# Reading an antibody interface on ribosomal protein bS16

How can an antibody grip a surface where charged side chains, aromatic rings and backbone polar groups lie side by side? Each calls for a different partner, and burying any polar group means replacing the water it loses. Our target is the bacterial small ribosomal subunit protein bS16, and our binder is an antibody Fv.

Target sequence: MATVIRLTRVGRKKKPFYRIVVTDSRKRRDGGWIESIGYYNPLNPDFKNINKERLDYWIGVGAKMSDRVKEITK

Starting design: VH: EVQLEESGPELVRPGTSVKISCKASGYTFTDYLIGWVKQRPGHGFEWIGDIYPGNGHATNNEKFRGKAILTADTSSSTAYMQLSSLTSEDSAVYFCARDEHETSSLLYWGQGTSVTVSS VL: DIVLTQAAFSNPVTLGASASISCRSSKSLNPPFAIPIRYWYLQKPGQSPQLLIYQADVLYSGAPDRFSGSGSGTDFTLRISRVEAEDVGVYYCAQRLYNSFTFGGGTKLEIK

A model of the two together, with the target as the first chain:
């Protein structure tokens, strides 16, 4: 059981937009997240907003990034 | 039905502390953030912070660091906010609200707790 | 650091007329990102705030369809197409960056 940093879909059909969230991998769907640290727009991949300080904090305490999050946070 | 019930009004003296409760019902308490918001006339709303009851992680607005301490008791499904070193600037209505994943907003609000710090 | 500015009062309107409430942010966000983090709330007298608009222009299902949101960059507008007596209250724009919210000072809707 680990804290994970992943994308979660926000918004409605035809307007995809993602939050980058720290979540408890033990919790079920429909639950919230521990912290939202950014956003990602797949229709404009260069557009992203990431709170680097919060990202570094969570990685430093052992959170694991999904492969998608690793790619977009470079 | 999602409901958040806050504790009653507080009349307190300067320099003291107060602890406001927010009892949640109608959902799994540990799955959602509980946010806290301050409302004063002429100042609108100010976000104080939030807590994830699932692990007790709290995030505070830097303005309220040292002023507000956020906690949660999972056995009673109750979130708490303790305000310390009260001054007249702390006189306000304080709301708790559940953070919604679907709308990414504060959707379900408590009824508000009035705190009056008498001079 | 972001400040949302609203006029304290709307232009007074007649029942049944349309109204617009403006909100200006102190900083522009990139347009696709700013839209998902913008909200409008109504606080009726003696009540808790209620959500009207999220993602800048998406009507919350519990809100009357007379409300619509628009805008980009630093300027955002809530429009009420047919003002009713029940619409009296203070309207707040808000934005959410990560977990935290920033709210405007509120605009009181006035009916003449």

Binder residues are marked HC (heavy chain) or LC (light chain) and numbered sequentially along each chain. None of these binders has been made or tested, so all structures and binding effects are predictions. Each variant is compared with the parent sequence, the best design up to that point.

## 1. LC Y98Q

In CDR-L3, LC Tyr98 lies against target Ser36, Ile37, Gly38 and Asn51 and hydrogen-bonds to Asn49, with a backbone-mediated bond to Arg19. Can glutamine do the same job?

Prediction: The variant underperforms in silico, and its placement on the target is uncertain. Glutamine can hydrogen-bond, but probably cannot replace the ring's broad packing surface.

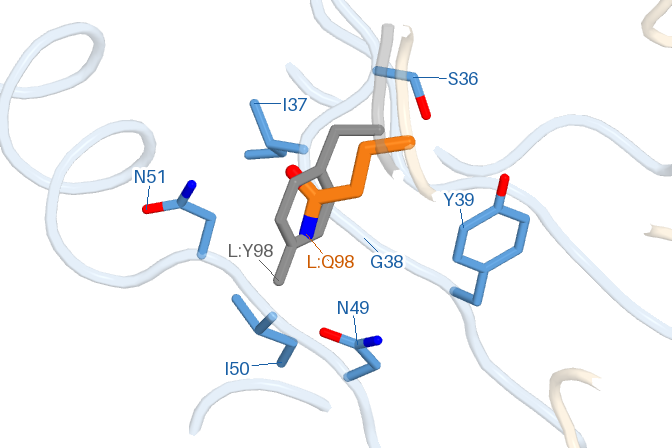
LC Y98Q near target Ser36, Ile37, Gly38 and Asn49, with the old side chain gray, the new one orange and target residues blue. In every panel, a dashed line is a polar contact in that particular model; some don't hold up in repeat predictions, and the text doesn't count them.

## 2. HC N55W

HC Asn55 in CDR-H2 only grazes target Ile34. What happens with a large indole here?

Prediction: This mutation is expected to reduce affinity sharply. No reliable pose emerges; tryptophan may be too bulky, or the loop may need asparagine to hold its turn.

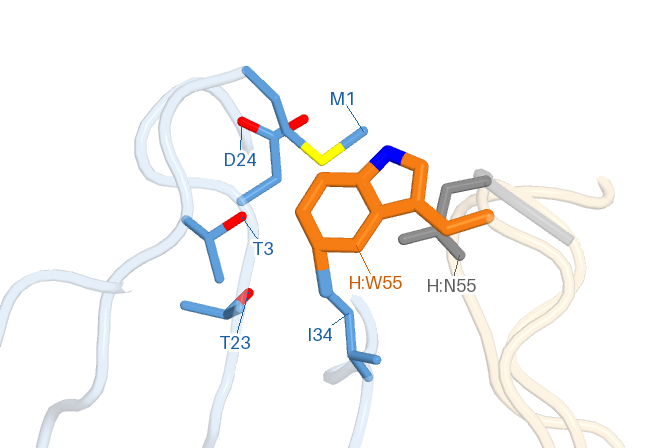
HC N55W near target Thr23, Asp24 and Ile34.

## 3. LC F33Y + R96D

LC Phe33 in CDR-L1 rests on target Phe47, while LC Arg96 in CDR-L3 sits near the similarly charged target Arg19. What follows from adding a hydroxyl to the first and reversing the charge of the second?

Prediction: The pair is far inferior by the score, with no dependable pose. Relieving an apparent repulsion does not secure a gain here, though we cannot tell which mutation does the damage.

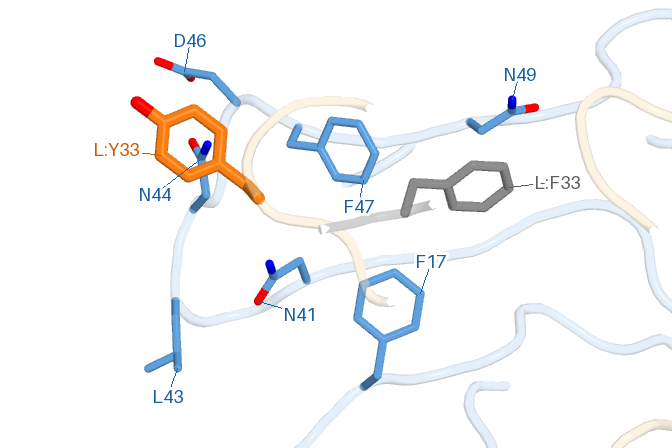
LC F33Y near target Phe17 and Phe47, with the variant laid onto the earlier pose.

## 4. LC Y98R

Return to LC Tyr98, spread along target Ser36 to Gly38. Would arginine's flat guanidinium group stand in for the ring?

Prediction: By the model, the variant is much less likely to bind, and its pose is unresolved. As with glutamine, losing the ring is a plausible cause, perhaps compounded by positive charge near target Arg19.

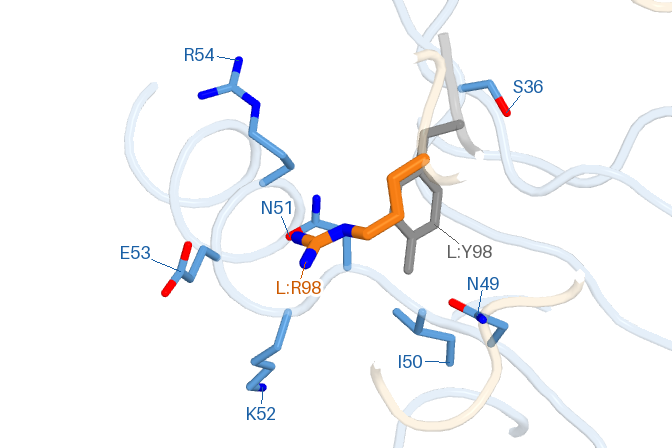
LC Y98R near target Ser36, Asn49 and Arg54, with the variant laid onto the earlier pose.

## 5. LC D57N

LC Asp57 in CDR-L2 makes marginal contact with target Arg12 and Lys15. Does its negative charge matter?

Prediction: The variant performs about the same in silico, and the parent sequence stays. The binder adopts a different pose in which LC Asn57 has no lasting target contact, so the tie says little about the charge itself.

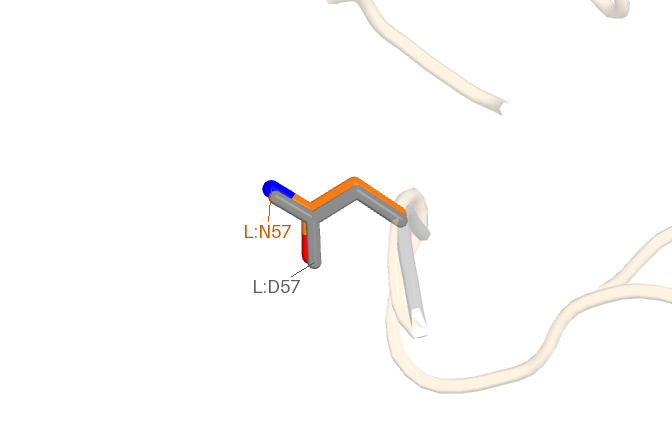
LC D57N with the old binder laid onto the new pose, where no target residue is close enough to draw.

## 6. LC V58W

Next door, LC Val58 brushes target Arg12. Aromatic rings can stack against arginine, but would tryptophan do so here?

Prediction: Affinity is expected to fall. The model finds no convincing pose, so there is no evidence of stacking; the indole may simply fit poorly.

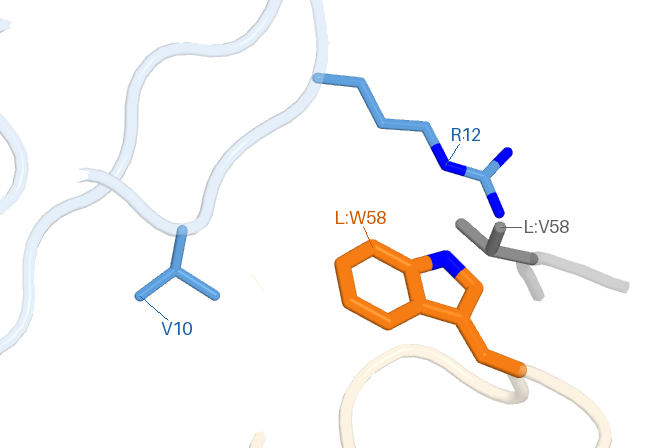
LC V58W near target Val10 and Arg12.

## 7. LC N99L

LC Asn99 in CDR-L3 hydrogen-bonds to the backbone of target Ser36. How does leucine, similar in size but nonpolar, compare?

Prediction: Leucine is inferior by the score and leaves the pose in doubt. Its side chain cannot hydrogen-bond, which probably suits this stretch of target backbone poorly.

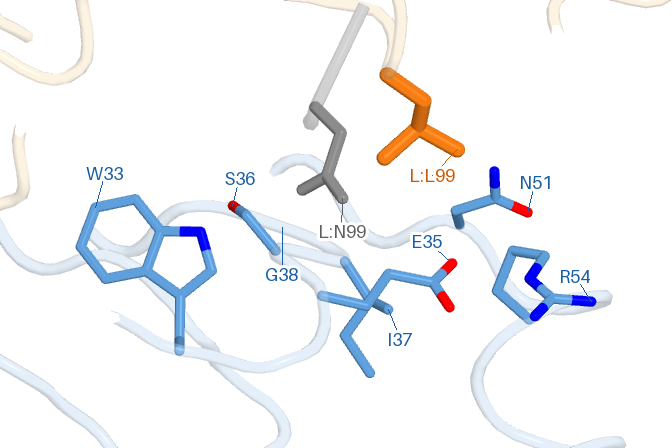
LC N99L near target Glu35, Ser36 and Ile37, with the variant laid onto the earlier pose.

## 8. HC Y52F

HC Tyr52 in CDR-H2 packs against target Asp24 and Ile34. How much does its hydroxyl count?

Prediction: The variant underperforms badly in silico and yields no trustworthy pose. The ring remains, so the hydroxyl seems important, possibly as a polar partner for the target Asp24 carboxylate.

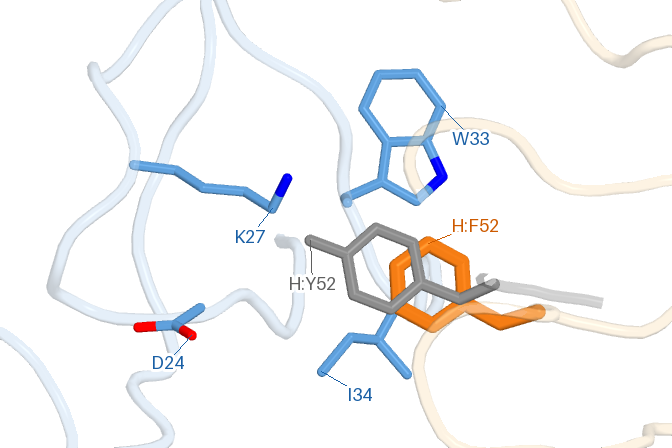
HC Y52F near target Asp24, Lys27 and Ile34.

## 9. LC Q55T

LC Gln55 in CDR-L2 lightly touches target Val10, Gly11 and Arg12. Will a shorter polar residue serve?

Prediction: Binding becomes less likely, by the model, and no pose is well supported. Threonine may lack the reach to offer this target loop a polar partner.

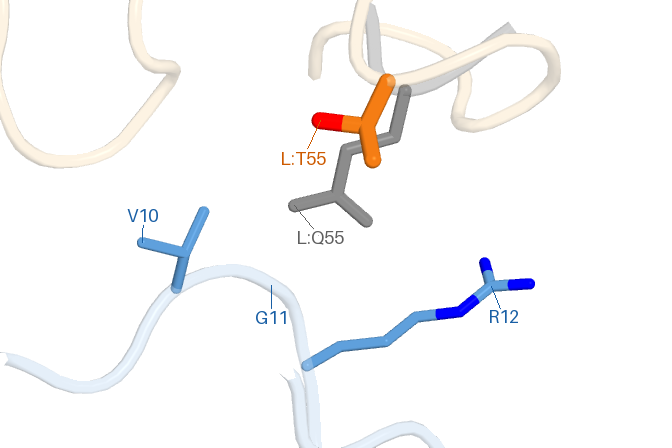
LC Q55T near target Val10, Gly11 and Arg12, with the variant laid onto the earlier pose.

## 10. HC T30D

HC Thr30 in CDR-H1 hydrogen-bonds to target Lys27. What if aspartate offers that lysine a full negative charge?

Prediction: The mutation is expected to reduce affinity. With the pose uncertain, no salt bridge can be claimed. One possibility is that a new carboxylate sits poorly beside HC Asp31.

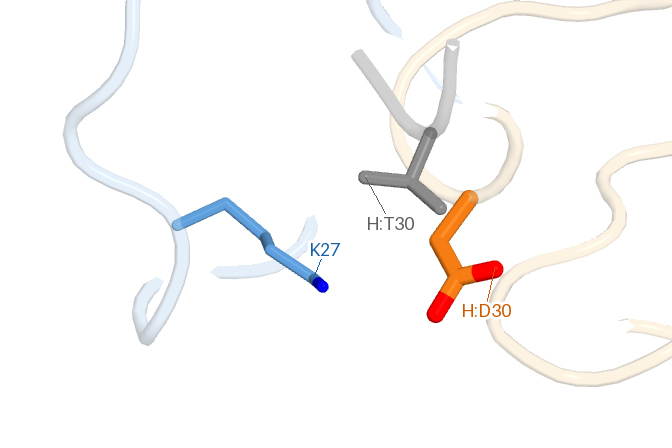
HC T30D near target Lys27.

## 11. HC L33N

HC Leu33 in CDR-H1 leans on target Trp33. What does trading this hydrophobic contact for an amide do?

Prediction: The variant is far superior by the score and becomes the parent sequence. HC Asn33 hydrogen-bonds to the backbone of target Ile34. The amide probably satisfies a backbone group that leucine could only cover, and such a directional bond may help fix the binder's position.

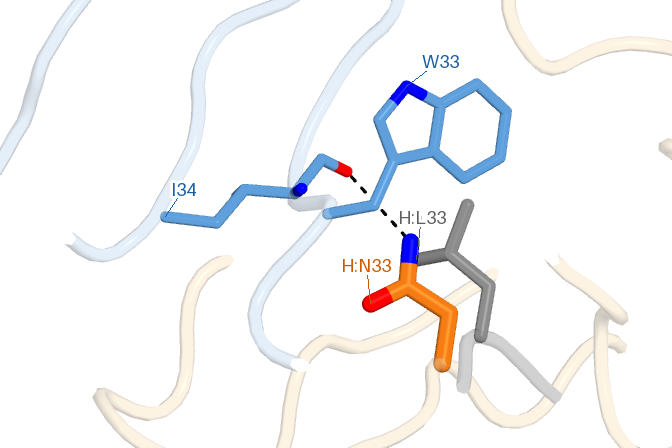
HC L33N near target Trp33 and Ile34.

## 12. HC D31Y

In this parent sequence, HC Asp31 forms a salt bridge with target Lys27, contacts Gly31 and pairs backbone to backbone with Gly32. Is an aromatic ring a fair exchange?

Prediction: The variant is less likely to bind, by the model. HC Tyr31 packs against target Lys27 and Gly31 and has a backbone-mediated hydrogen bond to Lys27. The salt bridge and the Gly32 pairing disappear, as does the bond from HC Thr30 to that lysine. Added packing apparently cannot repay these polar losses.

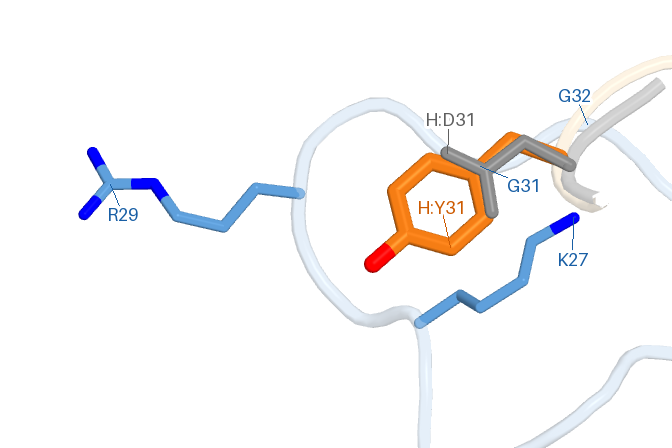
HC D31Y near target Lys27, Gly31 and Gly32.

## 13. HC G54L + T59V

In CDR-H2, HC Gly54 and HC Thr59 just skim target Arg26 and Glu35, respectively. How do hydrophobic replacements fare at both?

Prediction: A large drop in affinity is expected. HC Leu54 presses on target Asp24 and Lys27, while HC Val59 makes little contact. HC Tyr52 loses the hydrogen bond and packing it has with target Asp24 in the parent sequence. Leucine may be displacing it, although the two mutations are not separated.

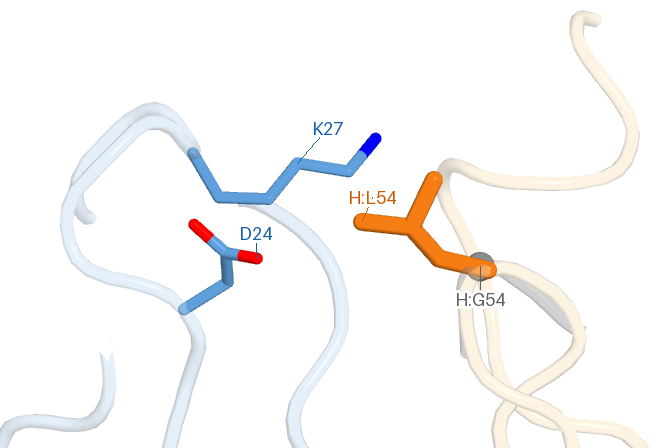
HC G54L near target Asp24 and Lys27, with the old binder laid onto the new pose.

## 14. LC N30G + N99S

LC Asn30 in CDR-L1 now has no persistent target contact, while LC Asn99 lies against target Glu35 and bonds to the Ser36 backbone. What if both shrink?

Prediction: The pair outperforms the parent sequence in silico and is carried forward alongside HC L33N. LC Gly30 grazes target Phe47. LC Ser99 keeps a hydrogen bond to the target Ser36 backbone and adds backbone-to-backbone pairing. Nearby, LC Arg96 exchanges its like-charge encounter with target Arg19 for a backbone-mediated bond, though HC Ser104 loses its bond to that arginine.

Serine, unlike leucine, is small and polar and may let the backbones approach, while glycine may relax CDR-L1. Neither can take the credit alone.

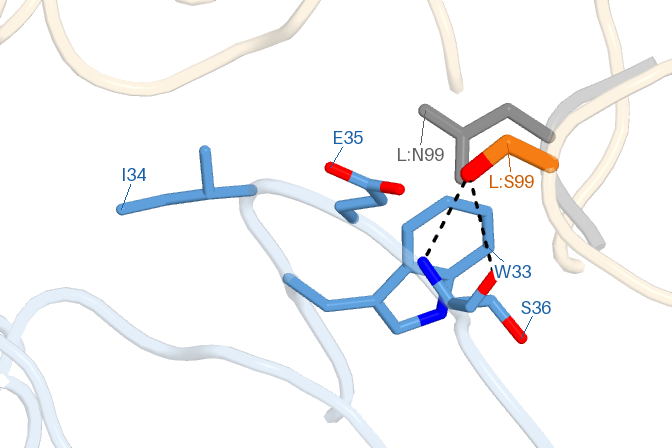
LC N99S near target Ile34, Glu35 and Ser36.

## 15. LC Q55L

LC Gln55 now hydrogen-bonds to the backbone of target Val10. Could leucine make use of the valine's side chain instead?

Prediction: By the score, this variant is markedly inferior. LC Leu55 does pack against target Val10, but the hydrogen bond is gone, and HC Tyr52 and HC His101 lose their bonds to target Asp24 and Asp30. Taken with threonine, this suggests the position needs both reach and polarity.

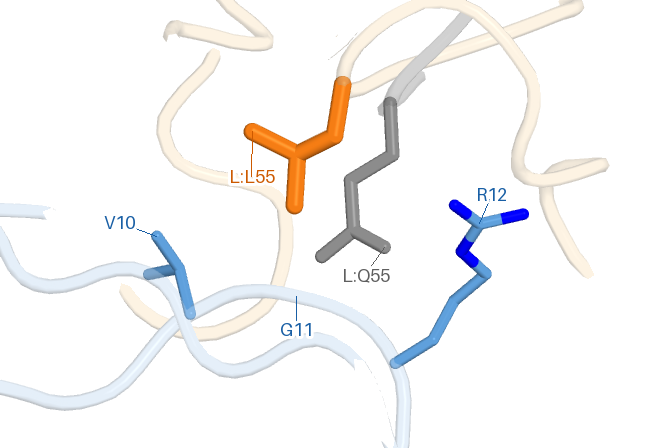
LC Q55L near target Val10, Gly11 and Arg12.

## 16. LC F33I + R96V

LC Phe33 now nestles among target Phe17, Tyr39 and Phe47, and LC Arg96 has its backbone-mediated bond to target Arg19. Can branched aliphatic residues fill both roles?

Prediction: The model makes binding much less likely. LC Ile33 touches target Tyr39 and Asn49 but neither phenylalanine, and the backbone-mediated bond at LC Val96 shifts to target Tyr39. Leaving the aromatic cluster may be costly, but the arginine is again replaced too, so the cause stays ambiguous.

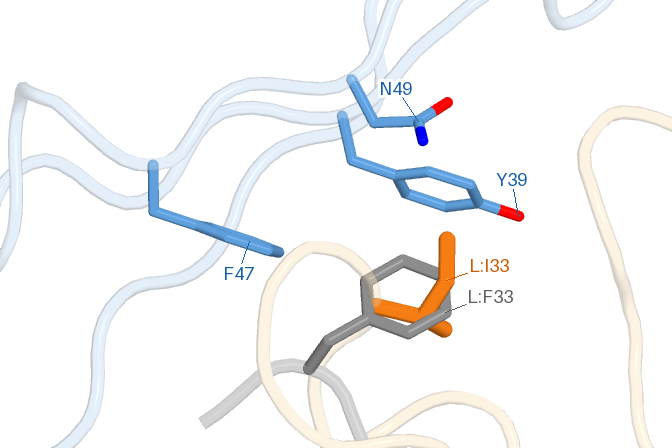
LC F33I near target Tyr39, Phe47 and Asn49, with the old binder laid onto the new pose.

## 17. HC T59L

HC Thr59 is still only in glancing contact with target Glu35. What does a longer nonpolar side chain do here?

Prediction: Affinity is expected to be essentially unchanged, so the parent sequence stands. HC Leu59 packs against target Glu35, but hydrocarbon beside a charged residue probably earns little. This tolerance hints that HC G54L is the costlier mutation in variant 13, though leucine is not valine.

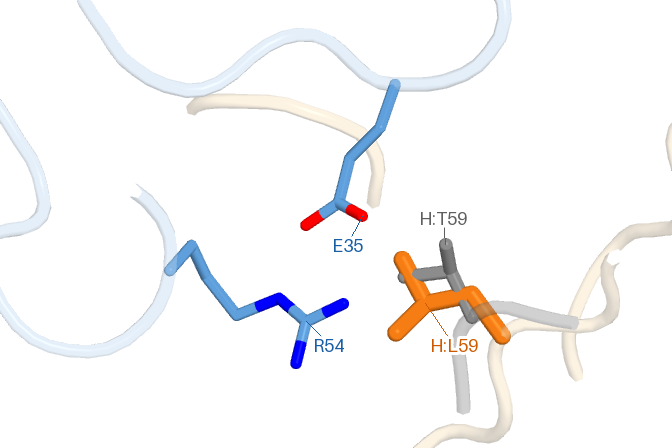
HC T59L near target Glu35 and Arg54.

## 18. HC H57N + LC L97R

HC His57 in CDR-H2 contacts target Ile34 and Trp58 and hydrogen-bonds to Glu35. LC Leu97 in CDR-L3 rests on target Tyr39, with a backbone-mediated bond to Arg19. How do asparagine and arginine compare?

Prediction: The pair underperforms heavily in silico, without a credible pose. Asparagine offers less packing surface than histidine, and arginine could bring positive charge toward target Arg19. Either or both may be responsible.

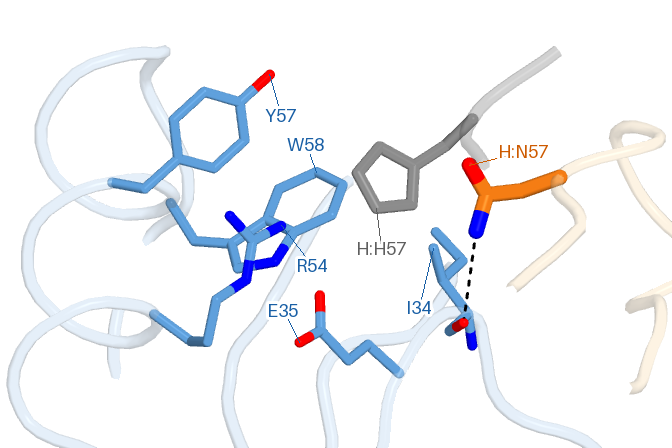
HC H57N near target Ile34, Glu35 and Trp58.

## What this target asks of a binder

The best design is variant 14, carrying HC L33N and LC N30G + N99S. It is far superior to the starting design by the score, and its interface is modelled with confidence.

Final design: VH: EVQLEESGPELVRPGTSVKISCKASGYTFTDYNIGWVKQRPGHGFEWIGDIYPGNGHATNNEKFRGKAILTADTSSSTAYMQLSSLTSEDSAVYFCARDEHETSSLLYWGQGTSVTVSS VL: DIVLTQAAFSNPVTLGASASISCRSSKSLGPPFAIPIRYWYLQKPGQSPQLLIYQADVLYSGAPDRFSGSGSGTDFTLRISRVEAEDVGVYYCAQRLYSSFTFGGGTKLEIK

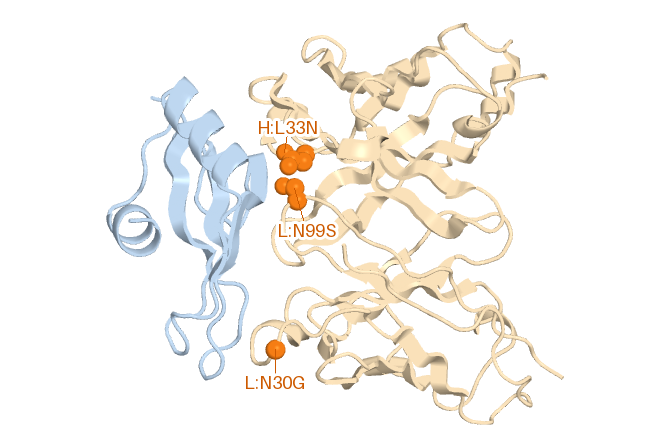
The final complex, with the target pale blue, the binder pale orange and the side chains that differ from the start shown as orange spheres.

The predictions favor polar side chains facing the target's backbone: HC Asn33 at target Trp33 and Ile34, LC Ser99 at target Ser36, and the longer LC Gln55 at target Val10. They also favor keeping partners for the target's charges, namely HC Asp31 for Lys27 and the HC Tyr52 hydroxyl for Asp24. HC His101 bonds to target Asp30 and LC Asp57 pairs with target Arg12 in the final model, though neither is shown to be essential.

Rings carry much of the packing: LC Tyr98 along target Ile37 to Tyr39, LC Phe33 in the target's aromatic cluster, and HC His57 against target Ile34 and Trp58. Of these, only LC Tyr98 is varied on its own.

The predictions disfavor tryptophan at HC 55 or LC 58, leucine at LC 55 or LC 99, aspartate at HC 30, and probably bulk at HC 54. On this surface, they tend to reward a well-placed hydrogen bond over added hydrophobic contact.